# Tuning a nanobody against a glutaredoxin family protein

The target was a glutaredoxin family protein from Micrococcaceae.

Target sequence: MSDHVHVEVLTKPGCHLCAEALATTEAACAEFGLSYTETNIENDAALLTQFAEEIPVLRINGTVRDFWKFDPARLRRLLAEATGPSAGR

Starting nanobody, numbered sequentially rather than by an antibody scheme: QVQLVESGGGSVQAGGSLRLSCAASGKTSSIDIYGWFRQAPGKEREGVAALHVENGRTYYADSVKGRFTVSLDNAKNTVYLQMNSLKPEDTALYYCAALTNDPEEVDGGYTNFYWGQGTQVTVSA

Folding the sequences together gives this model.
Amino acid sequence: MSDHVHVEVLTKPGCHLCAEALATTEAACAEFGLSYTETNIENDAALLTQFAEEIPVLRINGTVRDFWKFDPARLRRLLAEATGPSAGR
Amino acid sequence: QVQLVESGGGSVQAGGSLRLSCAASGKTSSIDIYGWFRQAPGKEREGVAALHVENGRTYYADSVKGRFTVSLDNAKNTVYLQMNSLKPEDTALYYCAALTNDPEEVDGGYTNFYWGQGTQVTVSA
């Protein structure tokens, strides 16, 4: 399992697209043996300020890589790149 | 850094057409995704369309499918929104957005999300 790959989906209450984004992320992460975190931004003023209008947001290792409607094929490519043969030292 | 400038907004009667343009400048080779969003008075900003540069895939809000088309002229770094069969409910301020993949922007404390200033579209009954 790759401990250096952190996958996160930012969500908020009332988000119509968030269920689909989470399902897409779950399926892709399972293919690579990864887990992911769902972060509800409702109680985080900084995240609300930064992301409320772009939700859902996909972050990989802290960098936003997708938003709104997630692309499943691109997500698999991004996870393949993140889990590729780069060894942490 | 990326700058985005929208143009092409205006007033049109229901059933008409408009084409919005969004010219990108700066470090445009780092743009992964272009998006169009809109905000009507008293409403939250909502997604309208997106285009993924790497594979050319496009996404649309259900309310605009079949009427709106997003496209990219990579040579001009310009993304377009062709809006046909316009309805009064399409009246809004339309924003162009870009998501970049530039580690220096993220490491320097900047977001990798960019917005234009918006262009107004008004559709009268």

All structures and effects on binding described here were computed, and none was measured in an experiment.

## 1. H52Y/R57Y

The first candidate carried H52Y/R57Y, and predicted binding worsened. In CDR2, H52 had rested against the target's D71, whereas Y52 also reached D66 and R74 and hydrogen-bonded to D66 and the K69 backbone. However, Y57 gave up the arginine's salt bridge to D71. The binder's N55 also lost its hydrogen bond to D71, and its E54 let go of the target's R74. These losses may have outweighed the new contacts, and the starting design remained the running best.

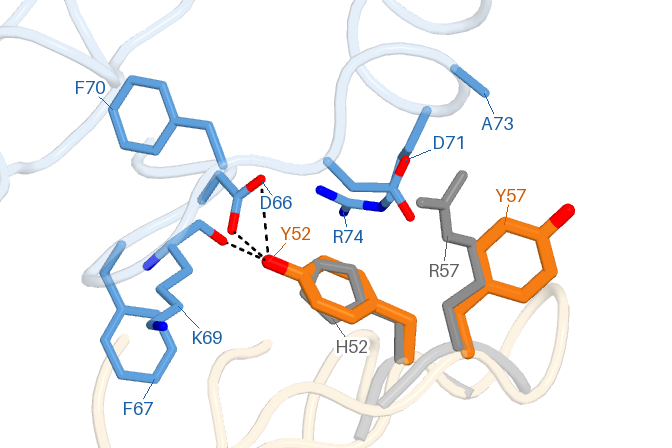
H52Y/R57Y near the target's D66, K69, D71 and R74, with old side chains in gray, new ones in orange and target residues in blue. The close-ups each come from a single predicted structure, whose polar contacts are dashed; the discussion ignores those that don't recur across predictions.

## 2. L99P/N101G

The L99P/N101G change seemed to hurt predicted binding badly, and the candidate could not be placed reliably on the target. In CDR3, L99 had lain across the target's strand from V64 to F67, while N101 only grazed R65. Proline restricts the backbone and glycine loosens it, so either could have disturbed the loop.

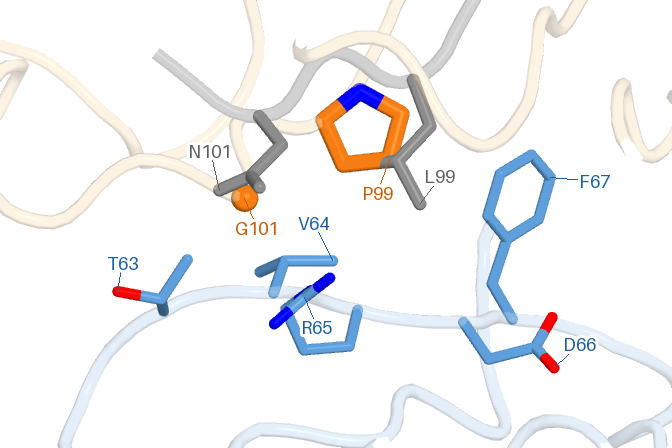
L99P/N101G beside the target's strand from T63 to F67.

## 3. A50Y/Y59K

Variant A50Y/Y59K had far lower predicted affinity than the running best, and its binding mode was uncertain. In CDR2, the small A50 had sat against the target's W68, where a tyrosine might not fit. Y59 had contacted the target's K69 and D71, and a lysine there might be repelled by K69. Neither explanation was tested separately.

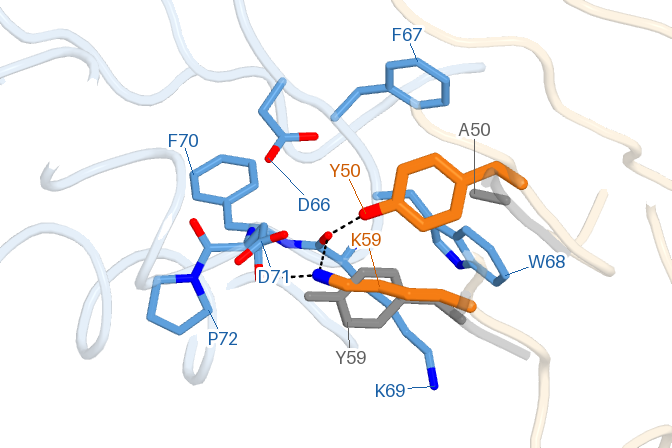
A50Y/Y59K near the target's W68, K69 and D71.

## 4. H52Y/T111N

With H52Y/T111N, predicted binding improved, and this candidate became the running best. Y52 again spread over the target's D66, D71 and R74, hydrogen-bonding to D66 and the K69 backbone. In CDR3, T111 had made no lasting contact, and N111 only brushed the target's Q50. The tyrosine's ring and longer reach seemed the likelier source of the gain, which cast suspicion on R57Y in the first candidate.

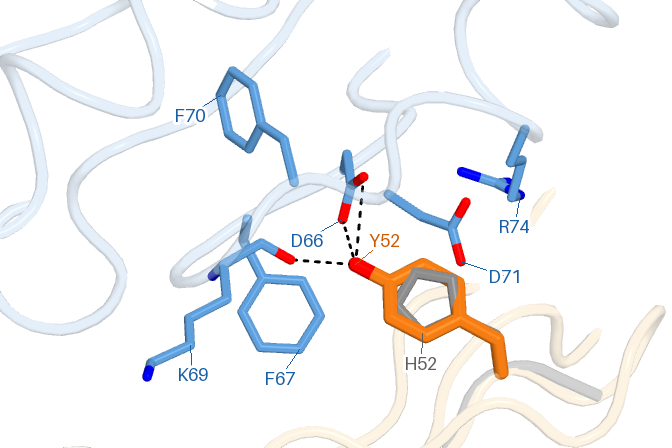
H52Y among the target's D66, K69, D71 and R74.

## 5. L99Y/N112M

The L99Y/N112M change appeared very damaging to predicted binding, and no trustworthy complex emerged. Both CDR3 residues had met the same target strand, L99 through packing and N112 through a hydrogen bond to the V64 backbone. Tyrosine may have been too bulky, and methionine's side chain cannot donate that bond.

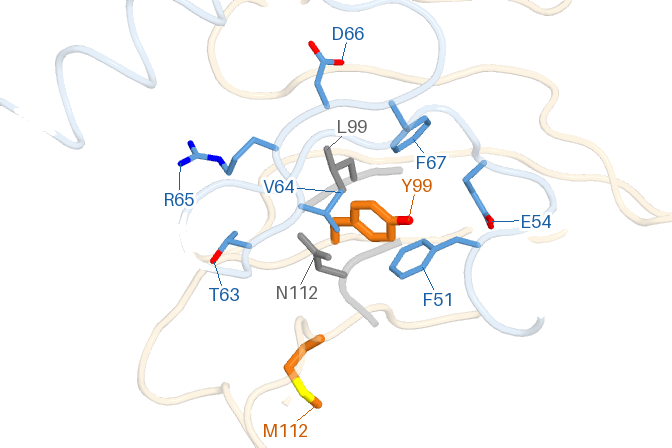
L99Y/N112M near the target's V64, R65, D66 and F67.

## 6. S29D/P103G

Variant S29D/P103G had about the same predicted affinity as the running best and was not kept. Neither position 29 in CDR1 nor position 103 in CDR3 touched the target consistently, before or after. Some packing disappeared elsewhere, including that of the binder's L99 on the target's D66, at no evident cost.

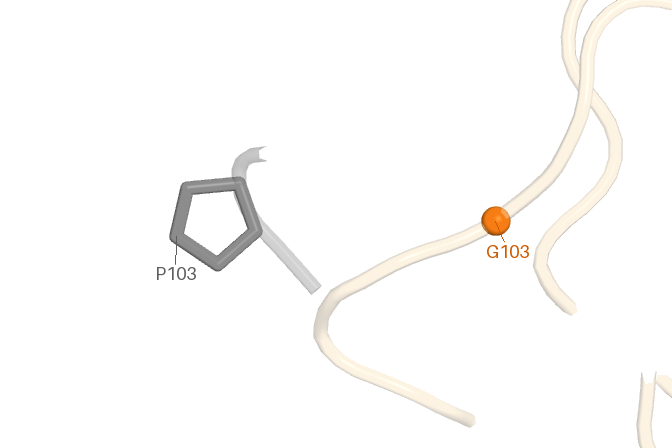
P103G, with the old binder superimposed on the new pose and no target residue close enough to draw.

## 7. P103G

For P103G alone, predicted binding held, and the running best stayed unchanged. Glycine, like proline, stayed clear of the target. The same packing was lost as in the previous candidate, while the binder's Y110 settled against the target's T63. Together, these candidates suggested that S29D also mattered little.

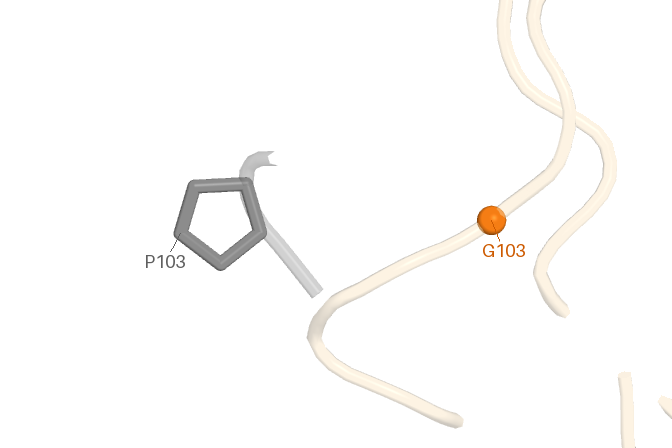
P103G in an overlay of the old binder on the new pose, with no target residue near enough to show.

## 8. Y59N/D107T

The Y59N/D107T change seemed to help predicted binding, and both replacements joined the running best. N59 kept the tyrosine's contact with the target's K69 but dropped its packing and hydrogen bond with D71. Position 107 in CDR3 had no stable contact in either form. The framework's F37 and W115 gained packing on the target's E54 and E53, respectively, while the binder's E54 lost its salt bridge to R74. A smaller residue at 59 may have let the nanobody sit differently, although this pair could not establish that.

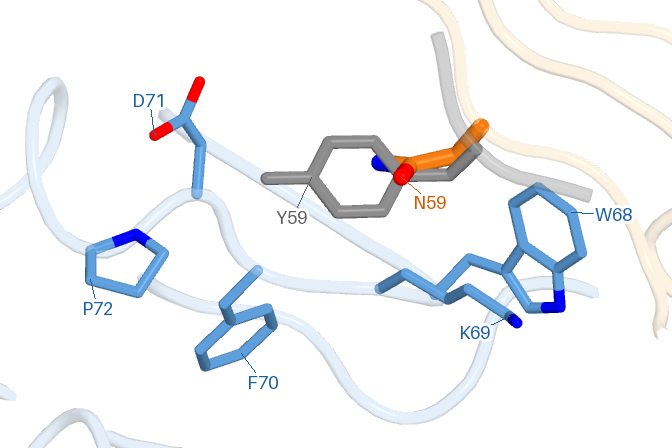
Y59N beside the target's K69 and D71.

## 9. N101I/F113L

Variant N101I/F113L fell far below the running best in predicted affinity. In CDR3, I101 packed against the target's R65, which asparagine had only skimmed. L113 still touched the target's E54 and F67, but without phenylalanine's broad aromatic face. The framework contacts gained with Y59N/D107T vanished. Poorer packing around F67 was one plausible cause, though the two replacements were not separated.

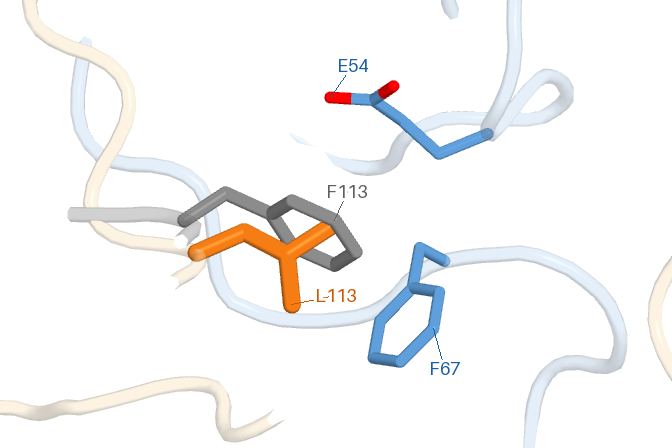
F113L next to the target's E54 and F67.

## 10. N112R

For N112R, predicted binding worsened sharply. Asparagine had hydrogen-bonded to the target's V64 backbone, whereas arginine found no lasting partner. The binder's N111 took over that bond, but the framework lost F37's packing on the target's E54 and E44's salt bridge to the target's K12. A short polar side chain at 112 apparently helped keep the wider interface aligned.

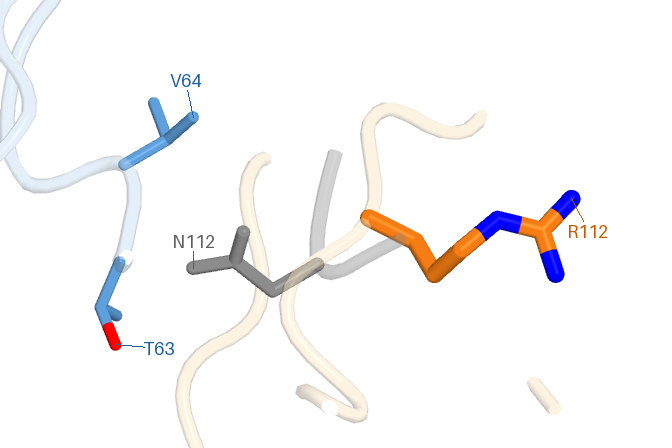
N112R near the target's T63 and V64.

## 11. N59Y/P103G

The N59Y/P103G change appeared to hurt predicted binding considerably. Y59 contacted the target's K69, as asparagine had, and G103 remained away from the interface. The binder lost the hydrogen bond from its Y60 backbone to K69, along with W115's packing on the target's E53. Since P103G had been neutral earlier, tyrosine was the likelier cause, although the background now differed.

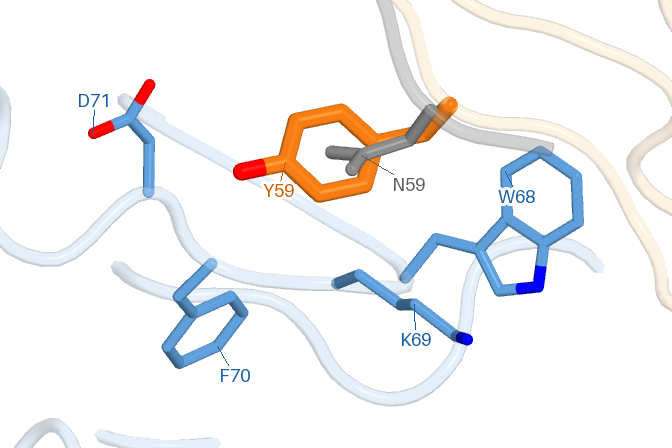
N59Y near the target's W68, K69 and D71.

## 12. Y52H

Variant Y52H had lower predicted affinity than the running best. Histidine only grazed the target's D66, D71 and R74, and it lacked the tyrosine's hydrogen bonds to D66 and the K69 backbone. This reversal isolated position 52 and supported crediting Y52 in the fourth candidate, probably because it both filled the site and met its polar groups.

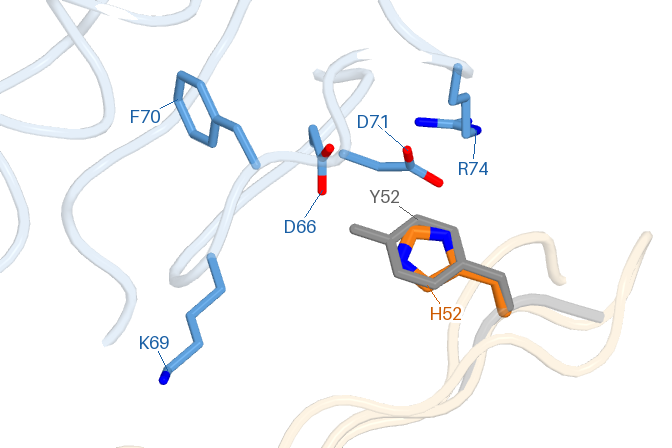
Y52H among the target's D66, K69, D71 and R74.

## 13. T100L/N112M

With T100L/N112M, predicted binding declined steeply. In CDR3, position 100 made only glancing contact with the target's V64 as either residue. M112 packed on V64 in place of asparagine's backbone hydrogen bond, and framework contacts with the target's K12, E53 and E54 were lost. The resemblance to N112R suggested that hydrophobic contact was a poor substitute for the asparagine, though T100L may have contributed.

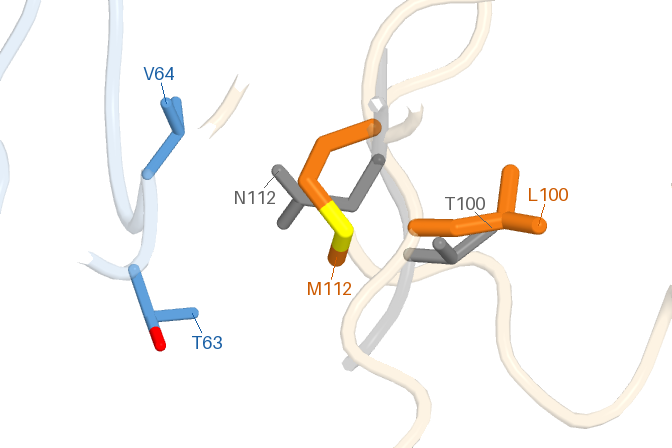
T100L/N112M beside the target's T63 and V64.

## 14. N55E/Y110N

The N55E/Y110N change seemed to do substantial harm to predicted binding. In CDR2, N55 no longer had a regular partner, whereas E55 formed salt bridges with the target's R74 and R77. In CDR3, N110 lost the tyrosine's light touch on the target's T63. Meanwhile, the binder's Y52 lost its hold on the target's D66. The attractive new charge pairs may thus have come at the expense of a more valuable contact.

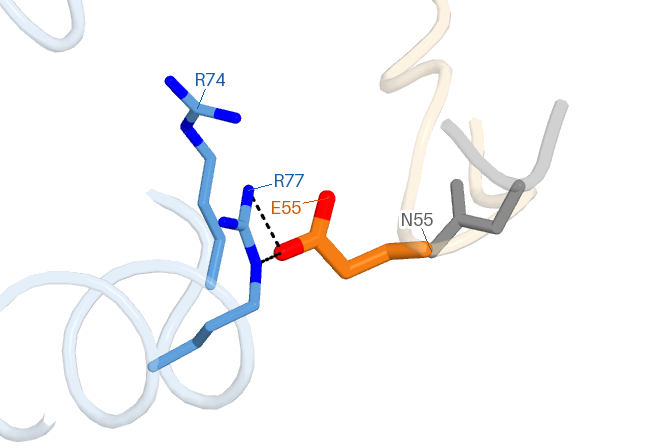
N55E facing the target's R74 and R77.

## 15. D32R

Variant D32R was predicted to bind far more weakly than the running best, with no dependable placement on the target. In CDR1, D32 had formed salt bridges with the target's R65 and R74. Reversing its charge probably turned that attraction into repulsion.

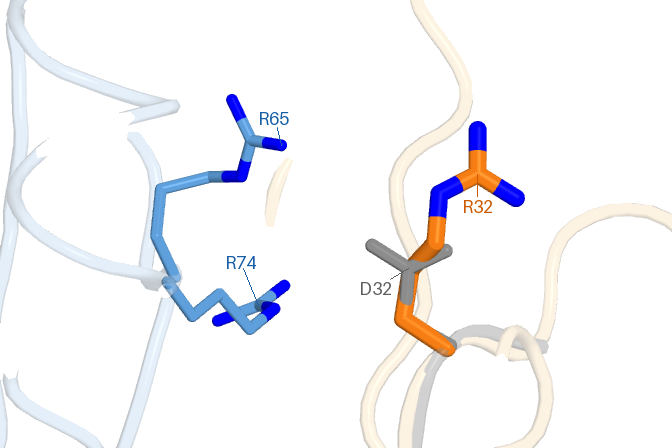
D32R near the target's R65 and R74, with the variant superimposed on the earlier design's pose.

## 16. N59Y

For N59Y alone, predicted binding worsened. Tyrosine kept the contact with the target's K69 and regained packing and a hydrogen bond with D71, and the binder's E54 recovered its salt bridge to R74. Against these gains, W115 again lost the target's E53. The local contacts did not explain the decline, but the reversal supported a real contribution from N59 in the eighth candidate.

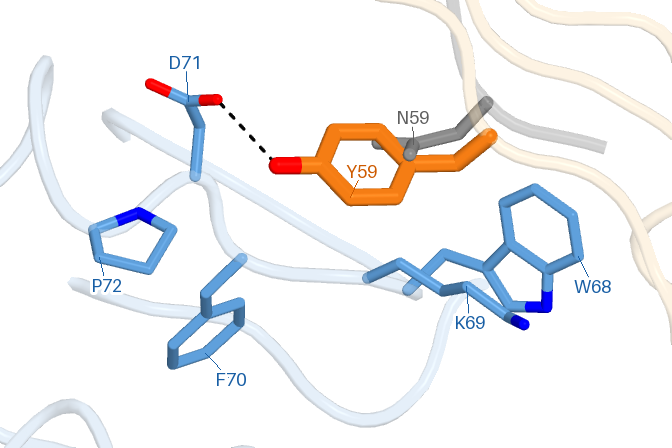
N59Y alongside the target's K69 and D71.

## 17. E54Q/N111L

The E54Q/N111L change appeared to weaken predicted binding greatly. In the binder's CDR2, Q54 exchanged a salt bridge to the target's R77 for a neutral hydrogen bond. N111 had by now packed on the target's Q50, but L111 only brushed Q50 and F51. Framework packing by F37 and W115 also diminished. Either the lost charge or the looser CDR3 contact could have been responsible.

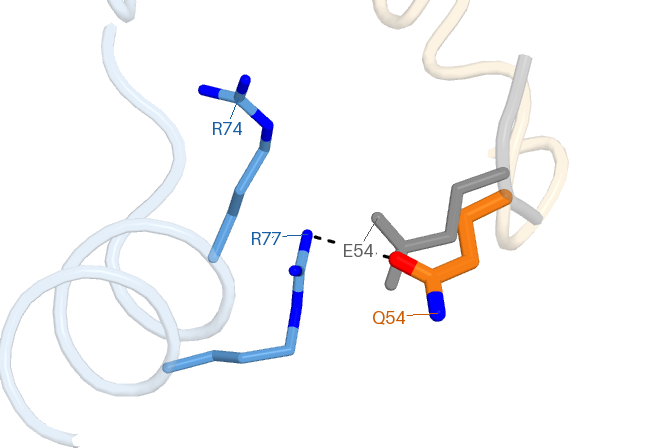
The binder's E54Q near the target's R74 and R77.

## 18. I33L

Variant I33L had much lower predicted affinity than the running best. In CDR1, leucine packed against the target's D66 and F67 just as isoleucine had, so the contacts offered no clear explanation. Its different branching may have fitted poorly, while offering nothing to the charge of D66.

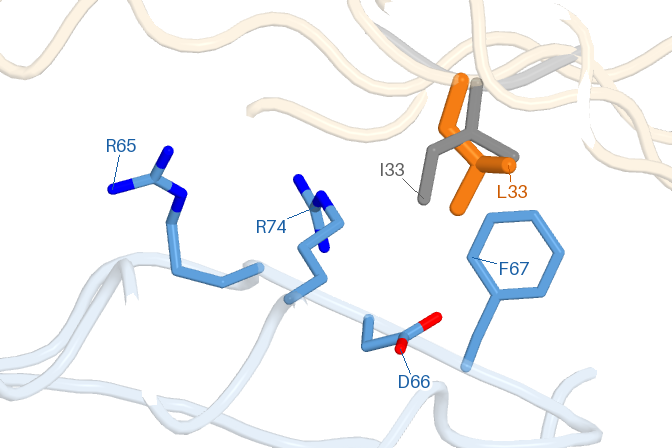
I33L against the target's D66 and F67.

## 19. I33K

With I33K, predicted binding improved, and the candidate became the running best. Lysine preserved the packing on the target's F67, added a salt bridge to D66 and hydrogen-bonded to the backbone of F67 and K69. The binder's Y52 gained a bond to the target's D71 backbone, while Y60 lost its bond to K69. Lysine probably suited this site because its carbon chain could pack while its charged tip satisfied oxygens that isoleucine and leucine could not.

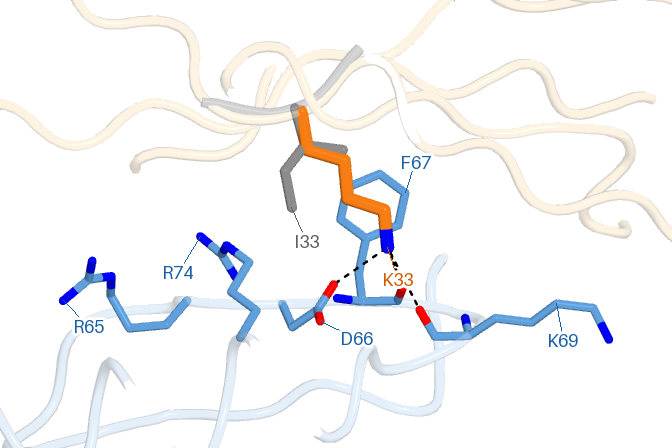
I33K among the target's D66, F67 and K69.

## What the predictions favor

The best design overall carried I33K/H52Y/Y59N/D107T/T111N. It was predicted to bind far better than the starting nanobody, with a confidently modelled interface.

Final sequence: QVQLVESGGGSVQAGGSLRLSCAASGKTSSIDKYGWFRQAPGKEREGVAALYVENGRTNYADSVKGRFTVSLDNAKNTVYLQMNSLKPEDTALYYCAALTNDPEEVTGGYNNFYWGQGTQVTVSA

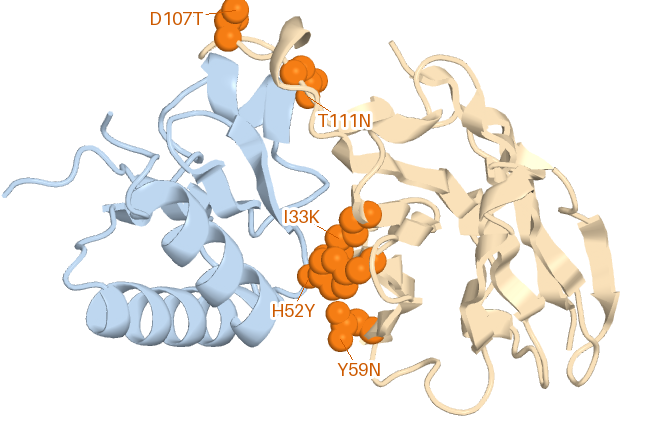
The final complex, with the target in pale blue, the binder in pale orange and the side chains that differ from the start as orange spheres.

The predictions favor a binder that combines packing with polar contacts along the target's D66 to D71 stretch. That means lysine at binder position 33 for D66 and the nearby backbone, tyrosine at 52 to span D66, D71 and R74, and probably arginine at 57 for D71. Asparagine is preferred over tyrosine at 59, beside the target's K69. The target's R74 and R77 call for acidic partners, supplied by the binder's D32 and E54, with firmer evidence for D32.

The target's F67 and W68 appear to want closely fitted nonpolar neighbors: the binder's F37, L99 and F113 around F67, and the small A50 against W68. The target's V64 backbone favors a short hydrogen-bonding side chain, N112. Framework packing on the target's E53 and E54 often weakened in poorer candidates and seems worth preserving. D107T and T111N were carried forward without separate evidence of benefit.

The predictions argue against a positive charge at binder position 32, leucine at 33 and long side chains at 112. From paired replacements only, they also discourage bulk at 50 and proline or tyrosine at 99. Added contacts alone are a poor guide, since several candidates gained them while losing predicted affinity.